# Changes to a minibinder for a BlaI/MecI/CopY family regulator

The target was a BlaI/MecI/CopY family transcriptional regulator from *Dielma fastidiosa*.

Target sequence: MTTIKRLPSAELNIMLVLWKTDKPVTAAYVMNQLKESQQKQLAITSVLTLLTRLSEKGFVEIDKSAKANLYSVLISEAEYSSLESKSVLEKFYGNSLTSLVSSLVNDEAISKQDINDLRDYLNNLHEED

Starting minibinder: QLNFDFTPDQIARVEKLVKVYAEEAPKGDEARLRAKIKKAYKKEAGDIPLDEVYVLIAFFAKKYNLSSDQTMNFILLVEYFANQ

Co-folded model of the target and the binder:
């Protein structure tokens, strides 16, 4: 499993466009979708710079074989979301779901009515190692 | 960050394309604009990789006082004709 760093907002916005596509796309398509779907108007040179950075970070593949460069996803939205959640656990709670759940209950972020179900879930995690 | 190695010929040819857009876009005749850009793109920039054309368009857009909306519309139009 590769180490994935949290993306800056501008790069994440581009990944959000790419994760909605099933095909490789051009930089002009990304520029247009940022405007149309997110109401963010970026210059094409900014889009190209961000796509290059995403490629350097292993998120995007650039296909240069045709007249138009085509950009495609290397790291799925599910993969990114999973690794982001794991990074938060490791940073603040040492990868302990019990510590995270306790913090959320203490901050009233989750209901205590569900605590028995969470307890059962947490107790069963070790069975699958 | 962007590593394009533009030749003087590529720069000059894309500038010609940008000049056509800058001259025709204010005239408000969309059909004429599209016809002129199709011809100019095929002639001047049709063999240049598109990301390089886009960077040069953005560079010359400043020189020819194209707004951000004009520059975006121009790039999308070039994209359309490049895929014909």
């Amino acid at each position: 499993m590769t180490t994935i760093k949290r993306l800056p907002s501008a790069e994440l916005n581009i990944m959000l466009v790419l994760w909605k596509t099933d095909k490789p796309v051009t930089a002009a398509y990304v520029m247009n979708q940022l405007k149309e779907s997110q109401q963010k108007q970026l210059a094409i040179t900014s889009v190209l710079t961000l796509l290059t950075r995403l490629s350097e970070k292993g998120f995007v593949e650039i296909d240069k074989s045709a007249k138009a460069n085509l950009y495609s996803v290397l790291i799925s939205e599910a993969e990114y979301s999973s690794l982001e959640s794991k990074s938060v656990l490791e940073k603040f709670y040492g990868n302990s779901l019990t510590s995270l759940v306790s913090s959320l209950v203490n901050d009233e972020a989750i209901s205590k009515q569900d605590i028995n179900d969470l307890r059962d879930y947490l107790n069963n995690l070790h069975e699958e190692d | 960050q962007l590593n394009f190695d533009f030749t003087p010929d590529q720069i000059a040819r894309v500038e010609k394309l940008v000049k056509v857009y800058a001259e025709e876009a204010p005239k408000g005749d969309e059909a004429r604009l599209r016809a002129k850009i199709k011809k100019a793109y095929k002639k001047e920039a049709g063999d240049i990789p598109l990301d390089e054309v886009y960077v040069l368009i953005a560079f010359f857009a400043k020189k020819y006082n194209l707004s951000s909306d004009q520059t975006m519309n121009f790039i999308l139009l070039v994209e359309y004709f490049a895929n014909q």

All structures and binding outcomes here were predicted from modeled interfaces, and none was measured.

## Round 1: L50D, A58E, E79Q and A82M

In the binder's third helix, L50 lay against target K67 and A68, with a backbone hydrogen bond to K67, while A58 grazed target I44 and T45. In its fourth helix, E79 hydrogen-bonded to target T26 and touched A28, and A82 brushed K67.

Predicted affinity was lower, and the starting sequence remained the working design. D50 had added a salt bridge to target K67, E58 hydrogen-bonded to T45, and Q79 kept the bond to T26. The cost of shielding new charges from water, or the missing charge at 79, may have outweighed these additions.

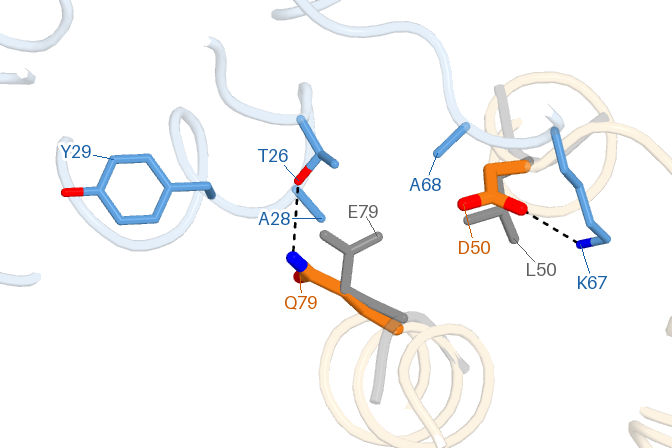
E79Q and L50D near target T26, A28, K67 and A68, with old side chains gray, new ones orange and target residues blue. Only one of the repeated predictions is pictured each time, with dashes for its possible hydrogen bonds; the discussion ignores those that don't recur across predictions.

## Round 2: Y41V, M72R and L76A

Y41, in the binder's second helix, only skimmed target K67. In the fourth helix, M72 and L76 both covered target M31 and N32, with M72 also reaching K35 and Q41.

The variant was predicted to bind far worse and was dropped. The model could not place it reliably. Arginine may have been repelled by target K35, and alanine offered less nonpolar surface, but this round could not separate the effects.

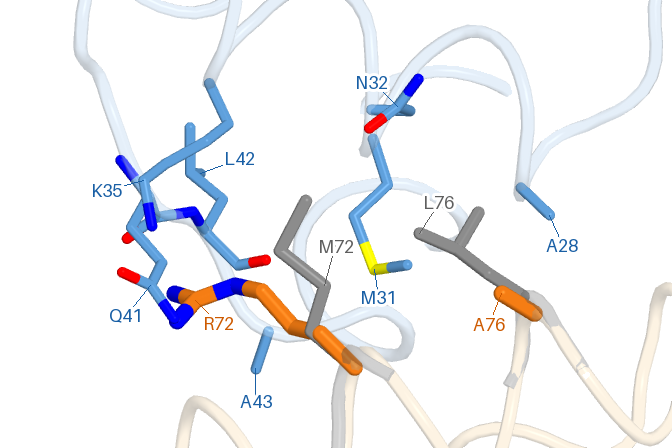
M72R and L76A superposed on the earlier pose, near target M31, N32, K35 and Q41.

## Round 3: V55T

Binder V55, in the third helix, rested against target T45. Threonine has nearly the same shape, with a hydroxyl in place of a methyl.

The predicted loss was large, and valine stayed. No dependable binding arrangement emerged, suggesting that this spot poorly accommodated a polar group, either at the interface or within the binder's own fold.

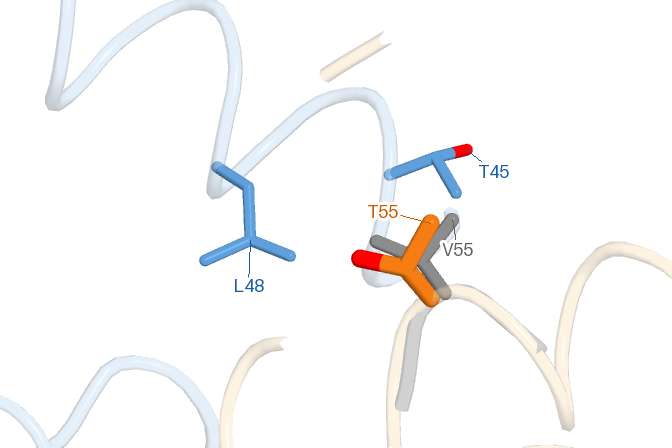
V55T overlaid on the earlier pose, beside target T45 and L48.

## Round 4: Q1R, L50Y and D69L

The binder's terminal Q1 grazed target T52 and R53, and L50 adjoined target K67 and A68. In the fourth helix, D69 formed a salt bridge with target K35 and a hydrogen bond with Q41.

By the model, this variant was much less likely to bind, and it was set aside. Its position on the target was uncertain. Leucine could supply neither of the aspartate's polar interactions, although the bulky tyrosine or added arginine might also have contributed.

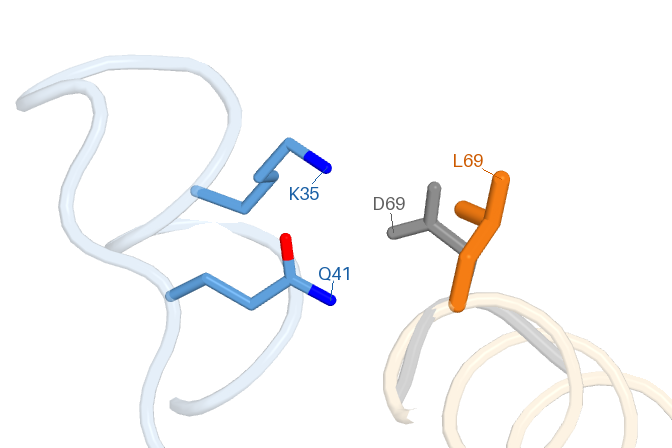
D69L superposed on the earlier pose, near target K35 and Q41.

## Round 5: E79R

This change reversed the charge of binder E79, which hydrogen-bonded to target T26 and lay against T26 and A28.

Predicted affinity was far lower, so glutamate was retained. The model found no convincing complex. Arginine is longer and donates hydrogen bonds instead of accepting them, so it probably could not replace a carboxylate beside the threonine.

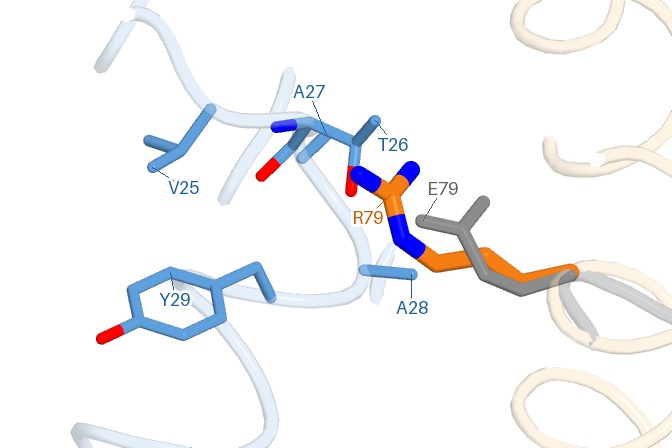
E79R overlaid on the earlier pose, near target T26, A28 and Y29.

## Round 6: S68A

Binder S68, in the fourth helix, made only glancing contact with target Q41.

Predicted binding was essentially unchanged, and the working design kept serine. Alanine brushed the same target residue, so the hydroxyl apparently contributed little.

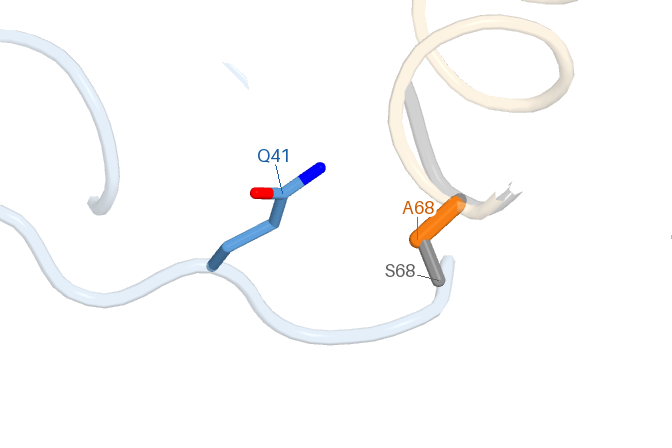
S68A beside target Q41.

## Round 7: L2S, I48K, L76R and E79N

In the binder's loops, L2 touched target L48 and I48 skimmed target K67. L76 covered target A28, M31 and N32, while E79 bonded to T26.

The combination was predicted to bind much more weakly and was discarded. With no reliable complex to inspect, the cause remained open. Both leucines had given way to polar residues, and the new positive charges could have been unwelcome near target K35 and K67.

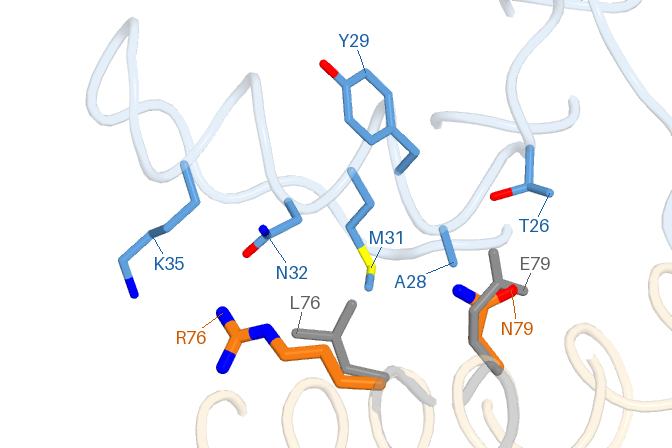
L76R and E79N superposed on the earlier pose, near target T26, A28, M31 and N32.

## Round 8: L2V, Y54Q, D69N and I75V

Binder L2 met target L48, and Y54, in the third helix, leaned on target A28 and I44. In the fourth helix, D69 paired with target K35, and I75 contacted M31 and I44.

A large predicted loss left the working design in place. The variant could not be positioned with confidence. Losing the aromatic ring or the salt bridge was a plausible cause, though shortening the two aliphatic side chains could not be ruled out.

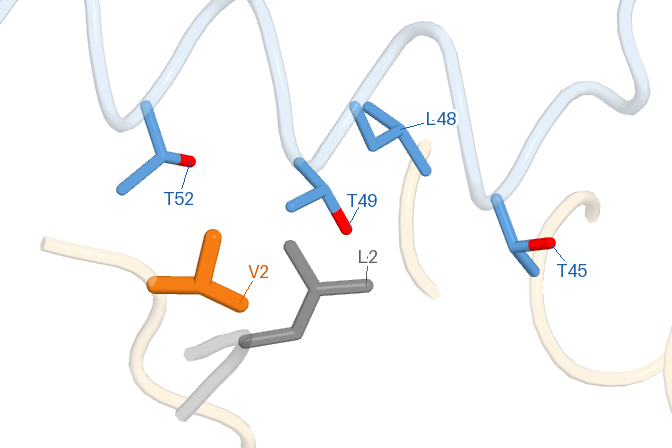
L2V overlaid on the earlier pose, near target T45, L48, T49 and T52.

## Round 9: L76A

This time binder L76, which spanned target A28, M31 and N32, was shortened on its own.

The variant was predicted to bind far worse, and leucine stayed. Again no trustworthy complex formed, probably because a methyl group could not fill the space over this patch. This change alone could have accounted for round 2, leaving the effects of Y41V and M72R unknown.

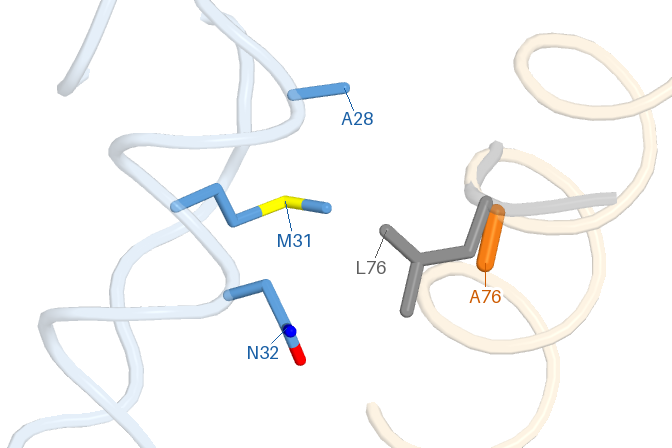
L76A superposed on the earlier pose, near target A28, M31 and N32.

## Round 10: I48A, L50V, M72Q and E79I

Binder I48 and L50 bordered target K67. M72 reached across target M31, N32, K35 and Q41, and E79 hydrogen-bonded to T26.

Predicted affinity was much lower, and none of the changes was kept. The model did not settle on a binding arrangement. Isoleucine's side chain could not hydrogen-bond to target T26, a plausible but unisolated explanation.

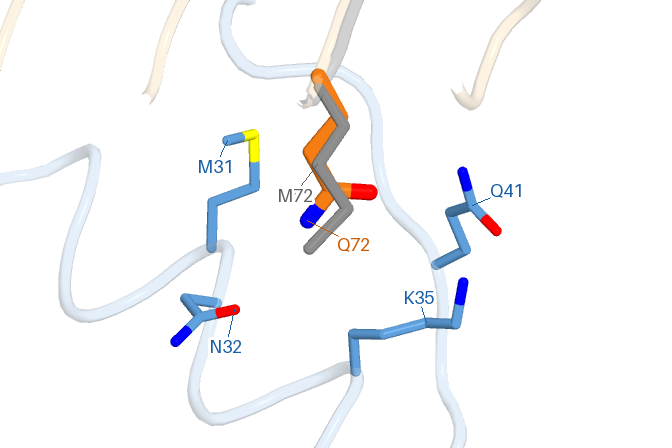
M72Q overlaid on the earlier pose, near target M31, N32, K35 and Q41.

## Round 11: L2N, N3Y, I48L and L50V

Binder L2 lay against target L48, while its neighbor N3 had no stable contact. Binder I48 grazed target K67, and L50 touched K67 and A68.

The variant was predicted to bind more weakly and was not carried forward. Binder L48 and V50 preserved their predecessors' contacts, and Y3 remained unengaged. N2 exchanged the contact with target L48 for a hydrogen bond to T52, probably a poor trade because an exposed polar bond must compete with water.

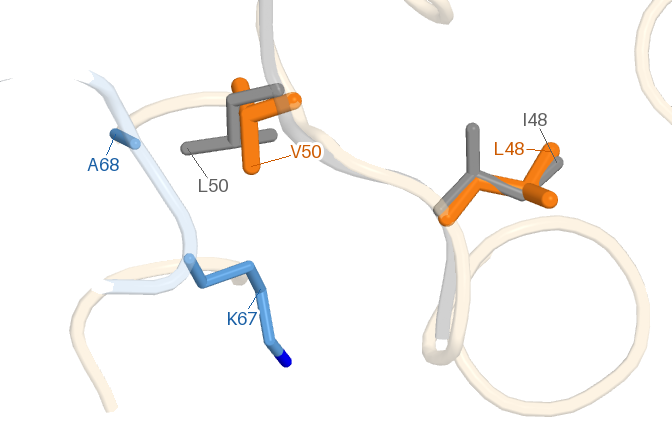
L50V and I48L near target K67 and A68.

## Round 12: M72D

Binder M72 stretched across target M31, N32, K35 and Q41. Aspartate put a short, negatively charged side chain in its place.

Predicted affinity was higher, and the variant became the working design. D72 still touched target M31 and now hydrogen-bonded to Q41. That bond, perhaps with attraction to the nearby target K35, seemed to suit this polar edge better than methionine's broader coverage.

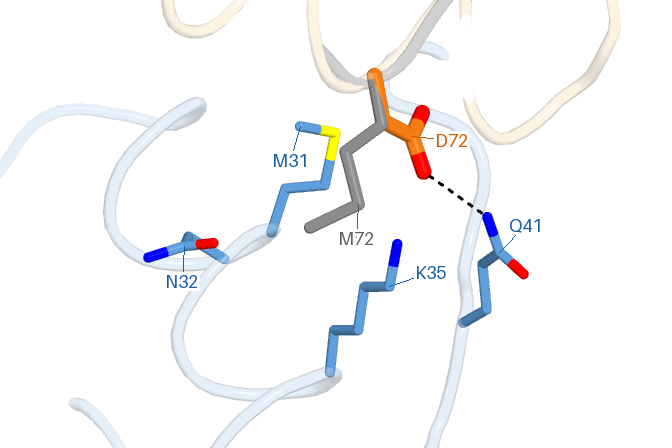
M72D among target M31, N32, K35 and Q41.

## Round 13: I11E, I48M and S68D

I11, in the binder's first helix, had no persistent contact with the target. Binder I48 and S68 only brushed target K67 and Q41, respectively.

The result was a predicted gain, and all three changes joined D72 in the working design. The contacts stayed as before and did not explain it. Extra negative charge may have complemented the target's lysines, but no change could be credited individually.

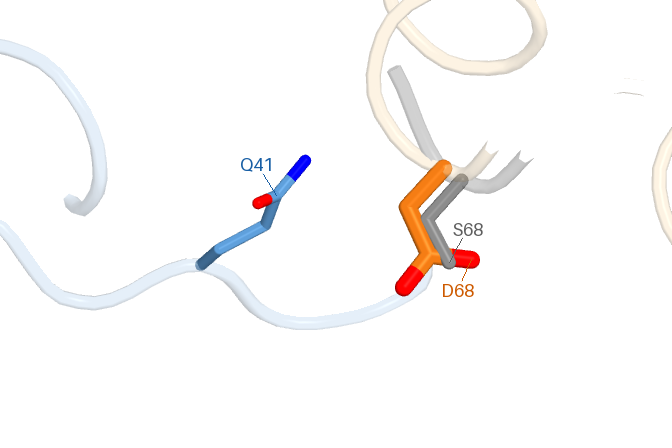
S68D beside target Q41.

## Round 14: Q1N, P49I, D72T and E79Y

Binder Q1 now skimmed target T49, and the loop residue P49 skimmed target K67. Binder D72 and E79 hydrogen-bonded to target Q41 and T26, respectively.

The model made binding far less likely, so the round 13 design stood. No reliable new contacts could be read. Removing both carboxylates may have been responsible, and replacing proline could also have loosened the loop before the third helix.

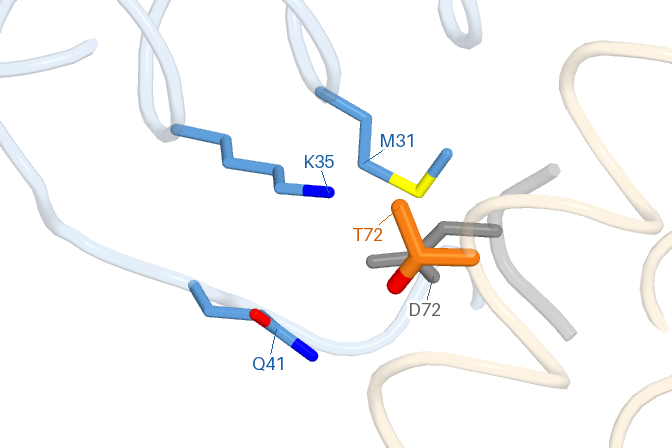
D72T near target M31, K35 and Q41.

## Round 15: L50M, I75L, E79R and A82V

Binder L50 adjoined target K67 and A68, and I75 lay against target M31 and I44. E79 bonded to target T26, while A82 grazed K67.

Predicted binding was far worse, and the variant was dropped. Its placement was unresolved. E79R had caused a similar predicted loss alone in round 5, so little could be inferred about the other changes.

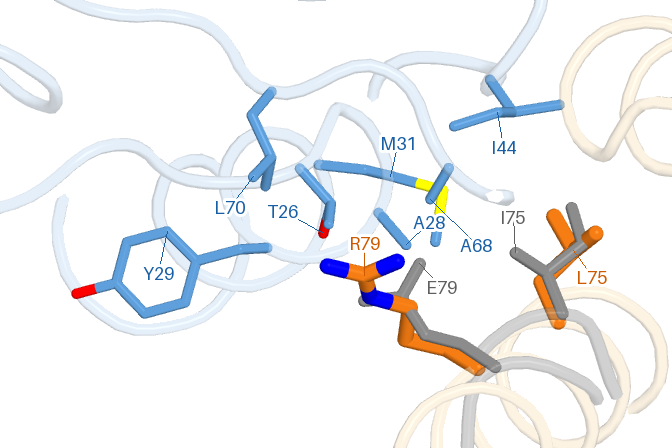
E79R and I75L superposed on the earlier pose, near target T26, A28, M31 and I44.

## Round 16: L50A, I75V, E79D and N83Q

Three changes shortened binder residues: L50 beside target K67 and A68, I75 against M31 and I44, and E79 at T26. The fourth lengthened N83, late in the fourth helix, which had no regular target contact.

This variant was predicted to bind more tightly and became the working design. A50 lay less closely against target K67 but kept the backbone bond, and V75 preserved its predecessor's contacts. D79 retained the bond to target T26 and touched A28, Q83 reached T26, and D72 now formed a salt bridge with K35. Shorter side chains may have let the helix seat better, although their contributions were not separated.

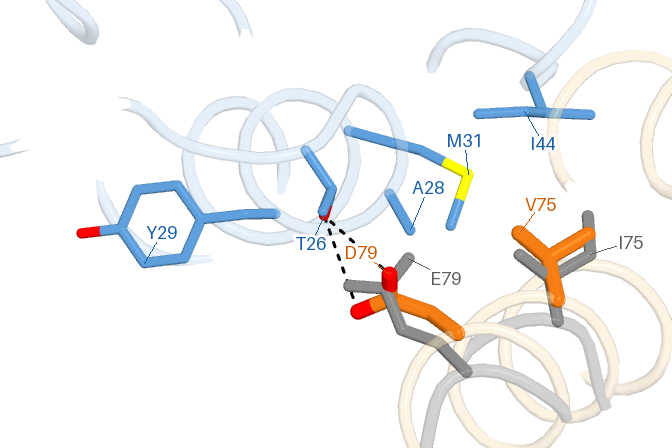
E79D and I75V near target T26, A28, M31 and I44.

## Round 17: Q1S

Q1, at the binder's amino terminus, lightly touched target T49.

Predicted affinity held steady, and glutamine was retained. Serine made no lasting contact, suggesting that the original one had mattered little.

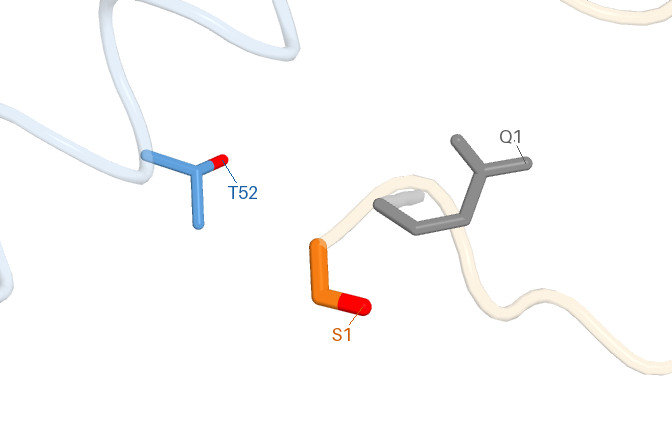
Q1S near target T52, with the old binder overlaid on the new pose.

## Round 18: F74L

Binder F74 sat in the fourth helix without a stable target contact.

The variant was predicted to bind about as well, and phenylalanine stayed. L74 likewise did not engage the target. The salt bridge from binder D72 to target K35 and the contact from binder Q83 to target T26 both disappeared, suggesting that neither was essential.

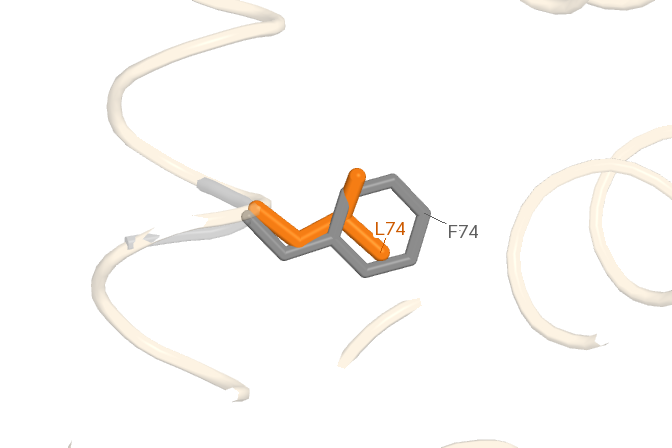
F74L, with no target residue close enough to be drawn.

## The final design

The best design overall came from round 16 and carried I11E, I48M, L50A, S68D, M72D, I75V, E79D and N83Q. It was predicted to bind far better than the starting sequence, with a confidently modeled interface.

Final sequence: QLNFDFTPDQEARVEKLVKVYAEEAPKGDEARLRAKIKKAYKKEAGDMPADEVYVLIAFFAKKYNLSDDQTDNFVLLVDYFAQQ

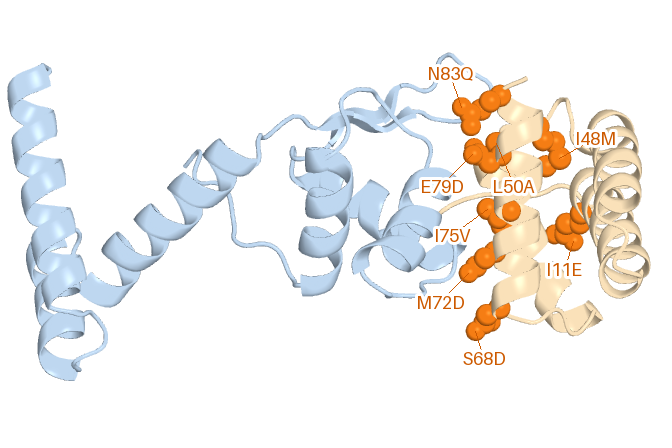
The final complex, with the target pale blue, the binder pale orange and side chains that differ from the start shown as orange spheres.

## What the predictions favored

The predictions favored a nonpolar center, with binder Y54, V75 and L76 covering target A28, M31 and I44, and binder L2 against target T45, L48 and T49. Single changes supported a large nonpolar side chain at binder position 76 and valine over threonine at 55. The evidence for positions 2, 54 and 75 came only from combined changes.

Around that center, they favored short acidic side chains: binder D69 and D72 facing target K35 and Q41, and D79 at target T26. Binder D51, never varied, hydrogen-bonded to target N69 and Y71. Target K67 was held through the backbone of binder G46 and A50, and alanine sufficed at 50.

The predictions argued most directly against arginine at 79, alanine at 76 and threonine at 55. Every variant that removed an acid from 69 or 79 also had lower predicted affinity, although most carried other changes. Binder positions 1, 68 and 74 tolerated the single substitutions tried, and added polar contacts alone did not guarantee a predicted gain.